The target was a YlmC/YmxH family sporulation protein from Bacillota: MRICSVNELKNKEVINLCDGSRLGYVSDIEIDLDCGSVISLLVPGDARLFSFGKCELIRVLWCDIERIGDDVILVRKQLPSGELNGDNRNKR

The starting binder was a helical miniprotein of 87 residues: SEAALQAELSRMKRITRSLIEYEVPKGEAKKLFKKADKIFDKLSKSRNAADFDKTFKESEGEELFNKSPGFRGLMRRNPDELIALLN

This is the structural model for those sequences.
Amino acid sequence: MRICSVNELKNKEVINLCDGSRLGYVSDIEIDLDCGSVISLLVPGDARLFSFGKCELIRVLWCDIERIGDDVILVRKQLPSGELNGDNRNKR
Amino acid sequence: SEAALQAELSRMKRITRSLIEYEVPKGEAKKLFKKADKIFDKLSKSRNAADFDKTFKESEGEELFNKSPGFRGLMRRNPDELIALLN
């Protein structure tokens, strides 16, 4: 049985294996209150830009997590081709 | 600042080792750890934008760049952000 505190999770950086991007650090978790299971990790969006008036949270589903290591959490999160600009729909 | 740059490079080096452990077959990983260490050692010794650009270009020709999609994405990070840490 592997145990990790929420404080320990928040010290780990989330890395998206799909493109190598650094999504940031875990800021919160979502729990299914009926079964006690963790549903997702919440990661603030672009922490460098500090989204004024916009609370952009990236939801990483538990099933998207490939590995929780000592320093990093490796996830495989598909990004919609239109998330940034919306001009790449035909290039899939 | 120099201290901020070295801290960031050390962090990227640790991330790279985790990516190699996950994405590269175990028999090849030791060699690629060494190649990654060389890349980050060169970056840590860089004094100007040209040195950083040269090292980033060289990394695109490395076996590691092809065998680790995560590393490829990490190294495509904008070099200018790292160079800004020199100040």
């Amino acid at each position: 049985m592997r145990i990790c505190s929420v404080n320990e999770l928040k010290n780990k950086e989330v890395i998206n294996l799909c493109d190598g991007s650094r999504l940031g650090y875990v800021s919160d978790i979502e729990i299914d209150l009926d079964c006690g299971s963790v549903i997702s990790l919440l990661v603030p969006g672009d922490a460098r830009l500090f989204s004024f008036g916009k609370c952009e949270l990236i939801r990483v589903l538990w099933c998207d997590i490939e590995r929780i290591g000592d320093d990093v959490i490796l996830v495989r999160k598909q990004l919609p081709s239109g998330e940034l600009n919306g001009d790449n729909r035909n290039k899939r | 600042s120099e201290a901020a740059l070295q801290a960031e490079l050390s962090r990227m080096k640790r991330i790279t080792r985790s990516l190699i452990e996950y994405e590269v077959p175990k028999g090849e990983a030791k060699k690629l750890f060494k190649k990654a260490d060389k890349i980050f050692d060169k970056l840590s010794k860089s004094r100007n934008a040209a040195d950083f650009d040269k090292t980033f270009k060289e990394s695109e020709g490395e076996e590691l760049f092809n065998k680790s999609p995560g590393f490829r994405g990490l190294m495509r990070r904008n070099p200018d952000e790292l160079i800004a840490l020199l100040n």

The site lay across the target's strands and adjoining loops. Target Ile15, Leu17, Val72 and Leu74 offered hydrophobic surface, Asp19, Gly20 and Ser21 formed an exposed stretch of backbone and small side chains, and charged residues lay around them, including Glu13, Arg22, Glu66, Arg67, Asp71 and Arg76. The binder met this surface with helices 1 and 5. All structures and effects on binding described here came from computation, not experiment. Each candidate was made from, and compared with, the best design so far, called the parent.

## Candidate 1

Glu23 to Phe with Gly73 to Leu was expected to weaken binding. Glu23, on helix 1, had rested against target Leu17, while Gly73, on helix 5, only grazed target Asp19 and Gly20. Both mutations added hydrophobic bulk, but the model could not place the candidate reliably, so neither could be singled out.

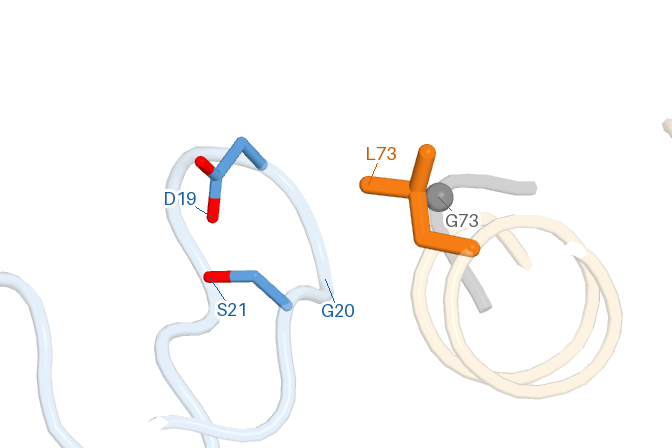
Gly73 to Leu beside target Asp19, Gly20 and Ser21, with the old side chain in gray, the new in orange and target residues in blue. Here and below, any dashes link polar atoms that lie close in one sampled model; the discussion ignores those that don't recur across predictions.

## Candidate 2

Leu74 to Phe, set against the parent, gave stronger predicted binding. On helix 5, the leucine had packed against target Arg22; the ring kept that contact and also reached target Gly20. A glycine leaves its backbone exposed, which probably suited a flat aromatic face. Binder Arg77 also moved away from the like charge of target Arg22 and settled against Asp19 and Ser21, although binder Arg11 lost its hydrogen bond to target Tyr25. This candidate became the parent.

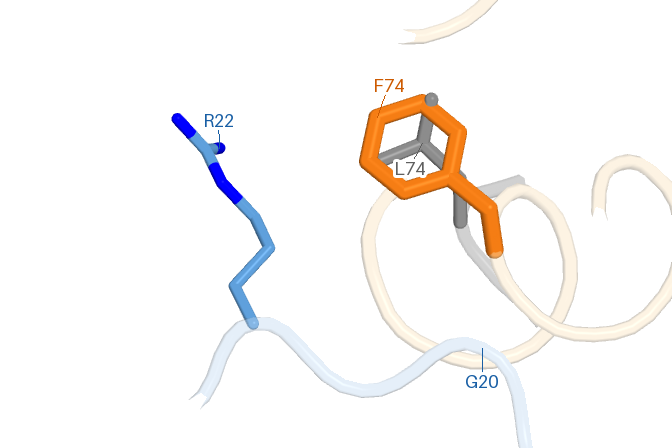
Leu74 to Phe with target Gly20 and Arg22.

## Candidate 3

Given Leu19 to Ile, Gly70 to Asp and Gly73 to Ile, the candidate was expected to surpass the parent by a wide margin. All three positions had made only glancing contact. Now Ile19 on helix 1 and Asp70 on helix 5 both packed against target Leu17, Asp70 formed a salt bridge with target Arg76, and Ile73 lay against target Asp19. Binder Phe74 additionally reached target Ile15. Fuller packing and a complementary charge plausibly explained the gain, though the credit could not be divided. All three mutations were carried forward.

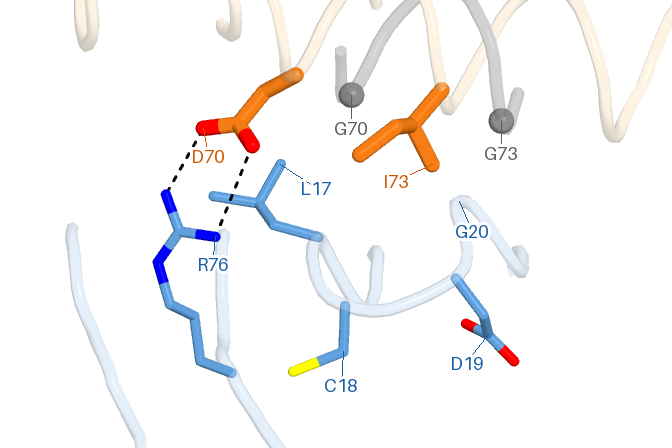
Gly73 to Ile and Gly70 to Asp with target Leu17, Cys18, Asp19, Gly20 and Arg76.

## Candidate 4

With binder Ile15 to Leu, the modelled interaction lost much of the parent's strength. This helix 1 isoleucine had packed against the target's own Ile15 and Arg22, and the leucine version found no dependable binding mode. Since the two side chains are isomers, the position seemed to need a particular shape as well as hydrophobicity.

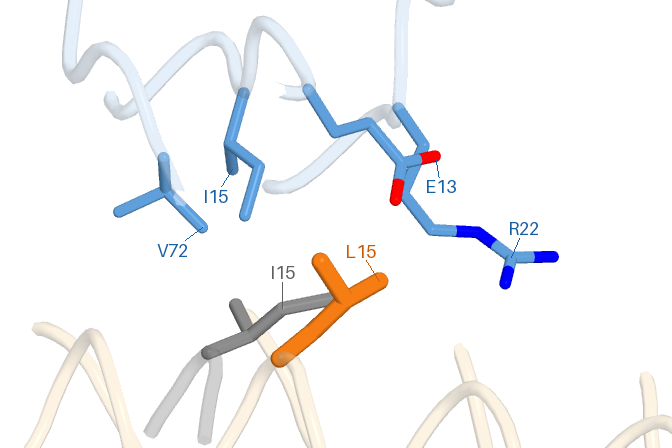
Binder Ile15 to Leu with target Glu13, Ile15, Arg22 and Val72.

## Candidate 5

Arg11 to Ile with Ile19 to Trp was expected to weaken binding severely. Arg11, on helix 1, had formed a salt bridge with target Glu13 and a hydrogen bond to the backbone of target Asp71, despite sitting near target Arg22. Isoleucine could supply neither, and tryptophan may have been too large for the space beside target Leu17. The docking was too uncertain to test either idea.

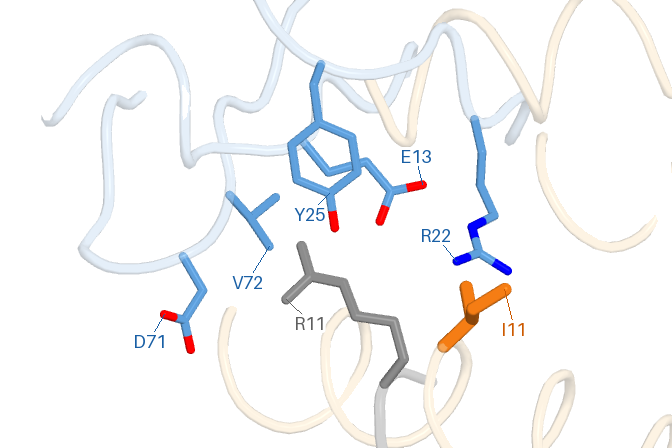
Arg11 to Ile, laid onto the parent's pose, with target Glu13, Arg22, Tyr25, Asp71 and Val72.

## Candidate 6

Met12 to Ile, Tyr22 to Trp and Arg77 to Lys, compared with the parent, gave far weaker predicted binding. Met12 had only brushed target Arg22, but binder Tyr22 had lain against target Leu17, Glu66, Arg67 and Leu74, hydrogen bonding to Glu66, and Arg77 had covered target Gly20 and Ser21. The larger ring or the loss of the flat guanidinium group could have disturbed the fit, but no credible complex emerged to show which mutation mattered.

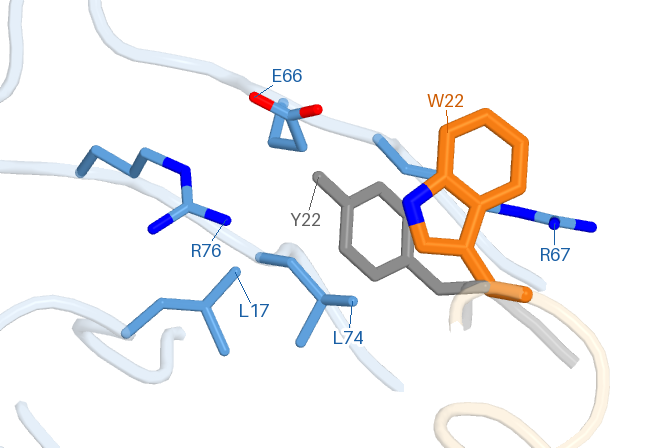
Binder Tyr22 to Trp with target Leu17, Glu66, Arg67, Leu74 and Arg76.

## Candidate 7

Given Arg72 to Gly and Pro79 to Gln, the candidate was expected to bind better than the parent. Neither helix 5 position touched the target consistently, before or after, although binder Arg77 regained packing against target Asp19. The effect was presumably indirect, perhaps a small adjustment of the helix; the contacts did not establish a cause. This became the new parent.

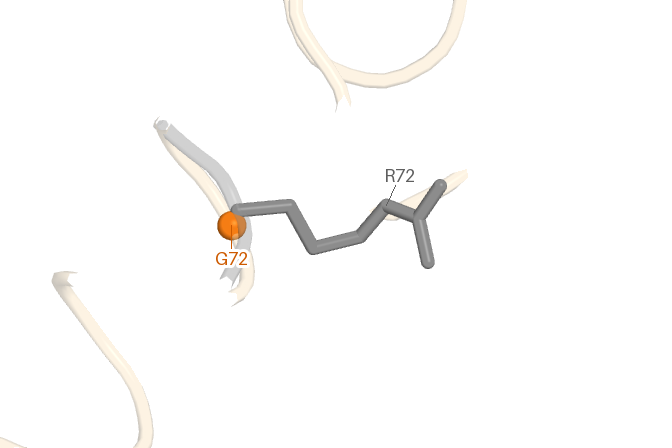
Arg72 to Gly, with no target residue close enough to be drawn.

## Candidate 8

With Arg14 to Tyr and Tyr22 to Asp, the predicted interaction kept roughly the parent's strength. On helix 1, position 14 traded a salt bridge with target Asp71 for packing against Asp71 and Val72. Asp22 still touched target Glu66, Arg67 and Leu74, but lost Leu17 and replaced the hydrogen bond to Glu66 with a close like charge. Either the two changes offset each other or both positions were tolerant. The parent was retained.

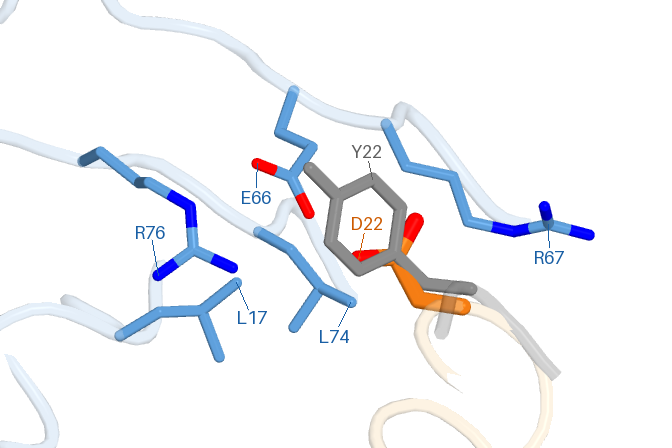
Binder Tyr22 to Asp with target Leu17, Glu66, Arg67, Leu74 and Arg76.

## Candidate 9

Ile19 to Val with Phe74 to Ile was expected to weaken binding greatly. The shorter Val19 packed against target Leu74 in place of Leu17. Binder Ile74 still met target Ile15 and Gly20 but no longer reached Arg22. Both side chains remained hydrophobic, so lost reach was a likely explanation, though their effects were not separable.

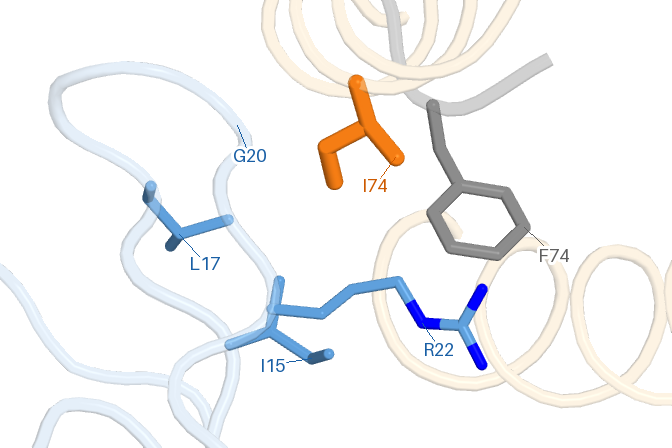
Binder Phe74 to Ile with target Ile15, Leu17, Gly20 and Arg22.

## Candidate 10

Glu21 to Gln, Glu23 to His and Glu81 to Leu, against the parent, gave much weaker predicted binding. The contacts hardly changed: position 21 kept its backbone hydrogen bond with target Arg67, while positions 23 and 81 remained at the fringes of target Arg76 and Arg22. Removing three negative charges near arginines may have cost longer-range attraction, but the direct contacts did not explain the drop.

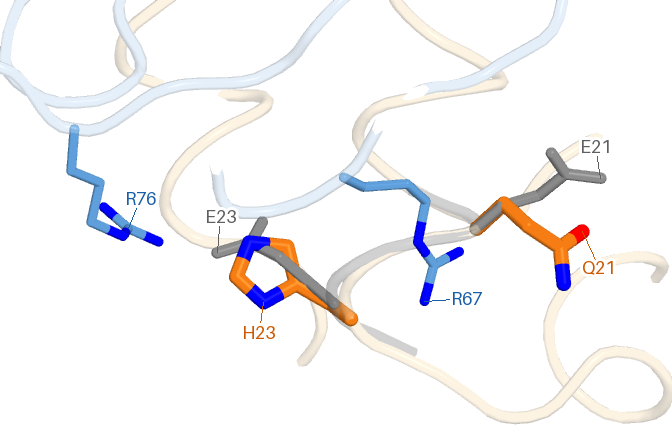
Glu21 to Gln and Glu23 to His with target Arg67 and Arg76.

## Candidate 11

Given Glu81 to Gln alone, the candidate was expected to about equal the parent. On helix 5, the glutamate had scarcely reached target Arg22, whereas the amide hydrogen bonded to it. The new bond brought no clear advantage, the charge at this position appeared dispensable, and the mutation was not kept.

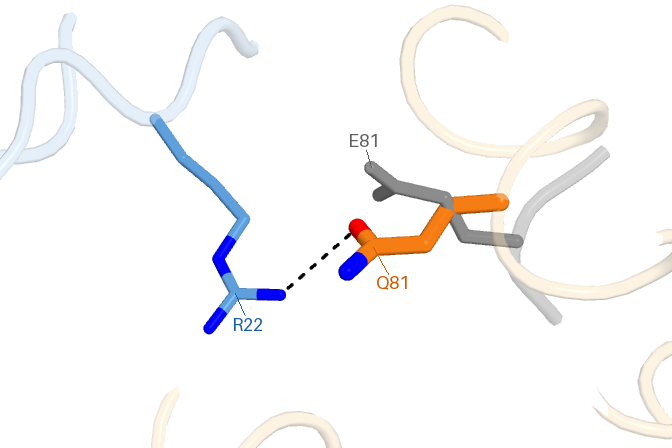
Glu81 to Gln with target Arg22.

## Candidate 12

With Arg11 to Tyr, the modelled interaction stayed about as strong as the parent's. In this parent, Arg11 was notable only for lying close to the like charge of target Arg22. Tyrosine removed that pairing and hydrogen bonded to target Glu13. Elsewhere, binder Arg14 gained packing on target Asp71, while Met12 lost its packing on target Arg22. These changes may have cancelled, and the parent stood.

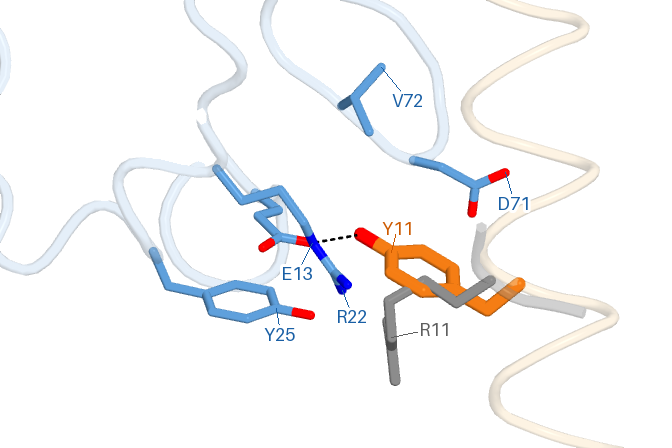
Arg11 to Tyr with target Glu13, Arg22, Tyr25, Asp71 and Val72.

## Candidate 13

Arg11 to Met, Arg14 to Tyr and Ile19 to Thr were together expected to weaken binding sharply. The candidate had no well-defined placement on the target. Tyr14, which gave up the salt bridge to target Asp71, had been tolerated in candidate 8. Suspicion therefore fell more on the nonpolar Met11 or on the small, polar Thr19, where isoleucine had packed against target Leu17.

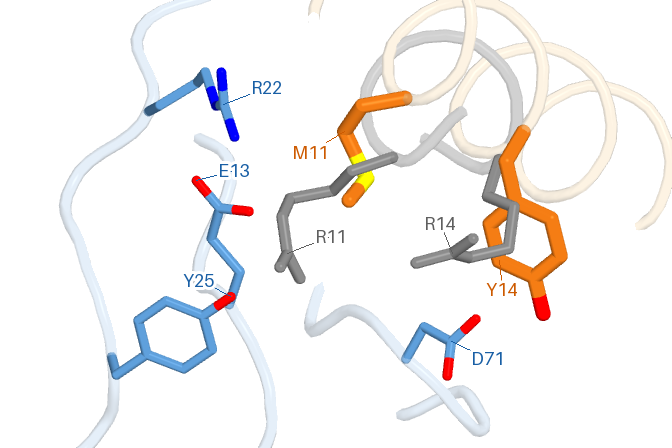
Arg11 to Met and Arg14 to Tyr, laid onto the parent's pose, with target Glu13, Arg22, Tyr25 and Asp71.

## Candidate 14

Binder Ile15 to Glu with Glu21 to Asp, relative to the parent, gave far weaker predicted binding. The model did not settle on a trustworthy complex. Position 21 had made a backbone hydrogen bond with target Arg67, and its mutation preserved the charge. The likelier cause was a carboxylate replacing the isoleucine packed against target Ile15, at a position already sensitive to leucine.

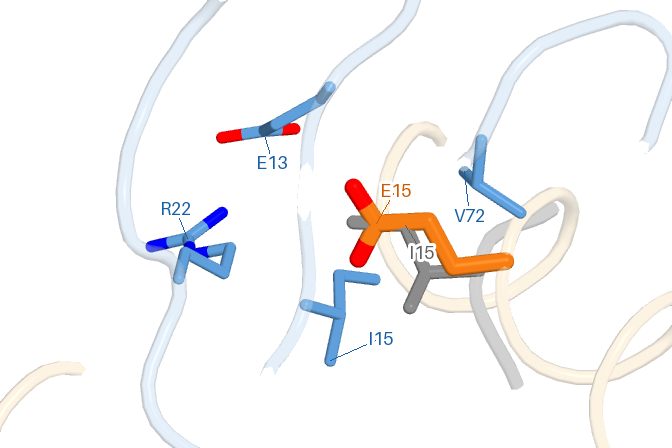
Binder Ile15 to Glu with target Glu13, Ile15, Arg22 and Val72.

## Candidate 15

Given Asn78 to Lys, the candidate was expected to fall far short of the parent. On helix 5, the asparagine had hydrogen bonded to the backbone of target Gly20 and packed against Arg22. Lysine lost that bond and only skimmed the arginine. Binder Met12 and Phe74 also lost their packing on target Arg22, and Arg77 its packing on target Asp19, while Ile19 picked up target Leu74. The short, neutral amide seemed to support a cluster of contacts that a long cation could not.

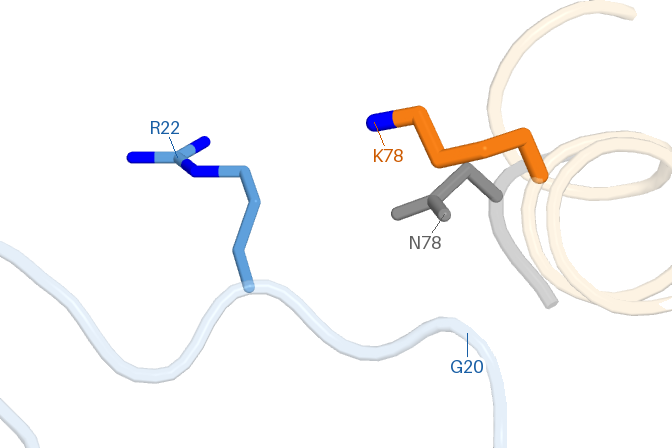
Asn78 to Lys with target Gly20 and Arg22.

## Candidate 16

With Arg11 to Leu and Ile19 to Glu, the predicted interaction was far weaker than the parent's. Again the binder's position was unresolved. Leu11 offered nothing polar to target Glu13, and Glu19 put a charge where isoleucine had met target Leu17. Either could have been responsible.

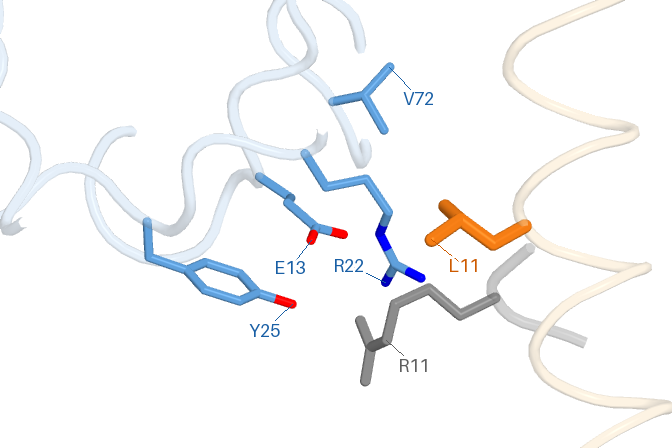
Arg11 to Leu with target Glu13, Arg22, Tyr25 and Val72.

## Candidate 17

Ile19 to Val, Tyr22 to Phe and Asp70 to Glu were expected to weaken binding substantially. Val19 made only marginal contact with target Leu17 and Leu74. Phe22 kept the tyrosine's packing but lost the hydrogen bond to target Glu66, and Glu70 preserved both the Leu17 contact and the Arg76 salt bridge. Binder Met12 also came off target Arg22. Candidate 8 had lost the Glu66 bond without an overall penalty, which pointed tentatively to Val19.

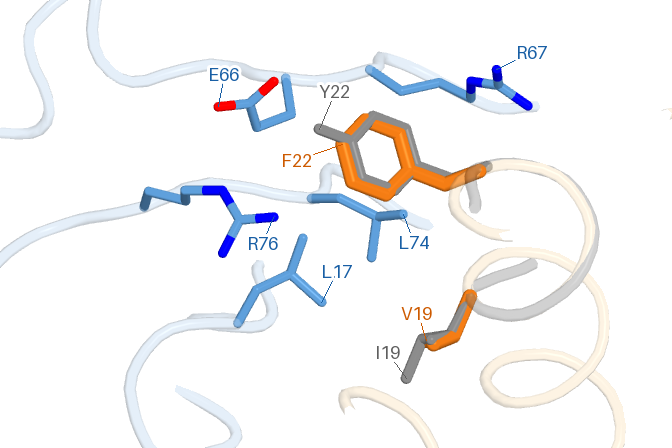
Binder Tyr22 to Phe and Ile19 to Val with target Leu17, Glu66, Arg67, Leu74 and Arg76.

## The final design

Candidate 7 was the best overall, with a confidently modelled interface and far stronger predicted binding than the start. It carried Leu19 to Ile, Gly70 to Asp, Arg72 to Gly, Gly73 to Ile, Leu74 to Phe and Pro79 to Gln.

Its sequence was: SEAALQAELSRMKRITRSIIEYEVPKGEAKKLFKKADKIFDKLSKSRNAADFDKTFKESEGEELFNKSPDFGIFMRRNQDELIALLN

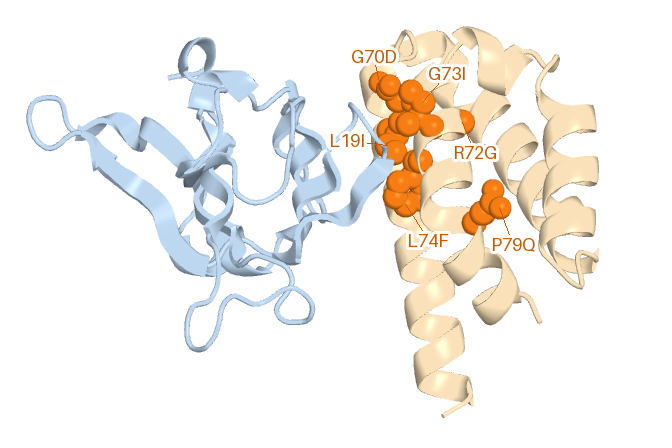
The whole final complex, with the target in pale blue, the binder in pale orange and side chains that differ from the start as orange spheres.

## What the target wants

The predictions favored closely fitted packing across target Ile15, Leu17, Gly20 and Arg22. Single mutations gave the clearest evidence, supporting isoleucine at binder position 15, an aromatic phenylalanine at 74, and asparagine at 78 to bond with the backbone of target Gly20. Isoleucine at 19, an acid at 70 facing target Arg76, and isoleucine at 73 were favored as a group. Every later replacement of Ile19 accompanied a large predicted loss, though none was tested alone.

The edges looked more forgiving. Binder position 11 accepted arginine or tyrosine, both able to hydrogen bond, and position 81 accepted glutamate or glutamine. Tyr22 made broad contacts, yet could be exchanged for aspartate alongside Tyr14. The predictions argued against reshaping binder Ile15 or putting lysine at 78 and, less conclusively, against shrinking Phe74, altering the size or polarity of Ile19, placing an aliphatic side chain at 11, or removing several acidic residues near the target's arginines at once.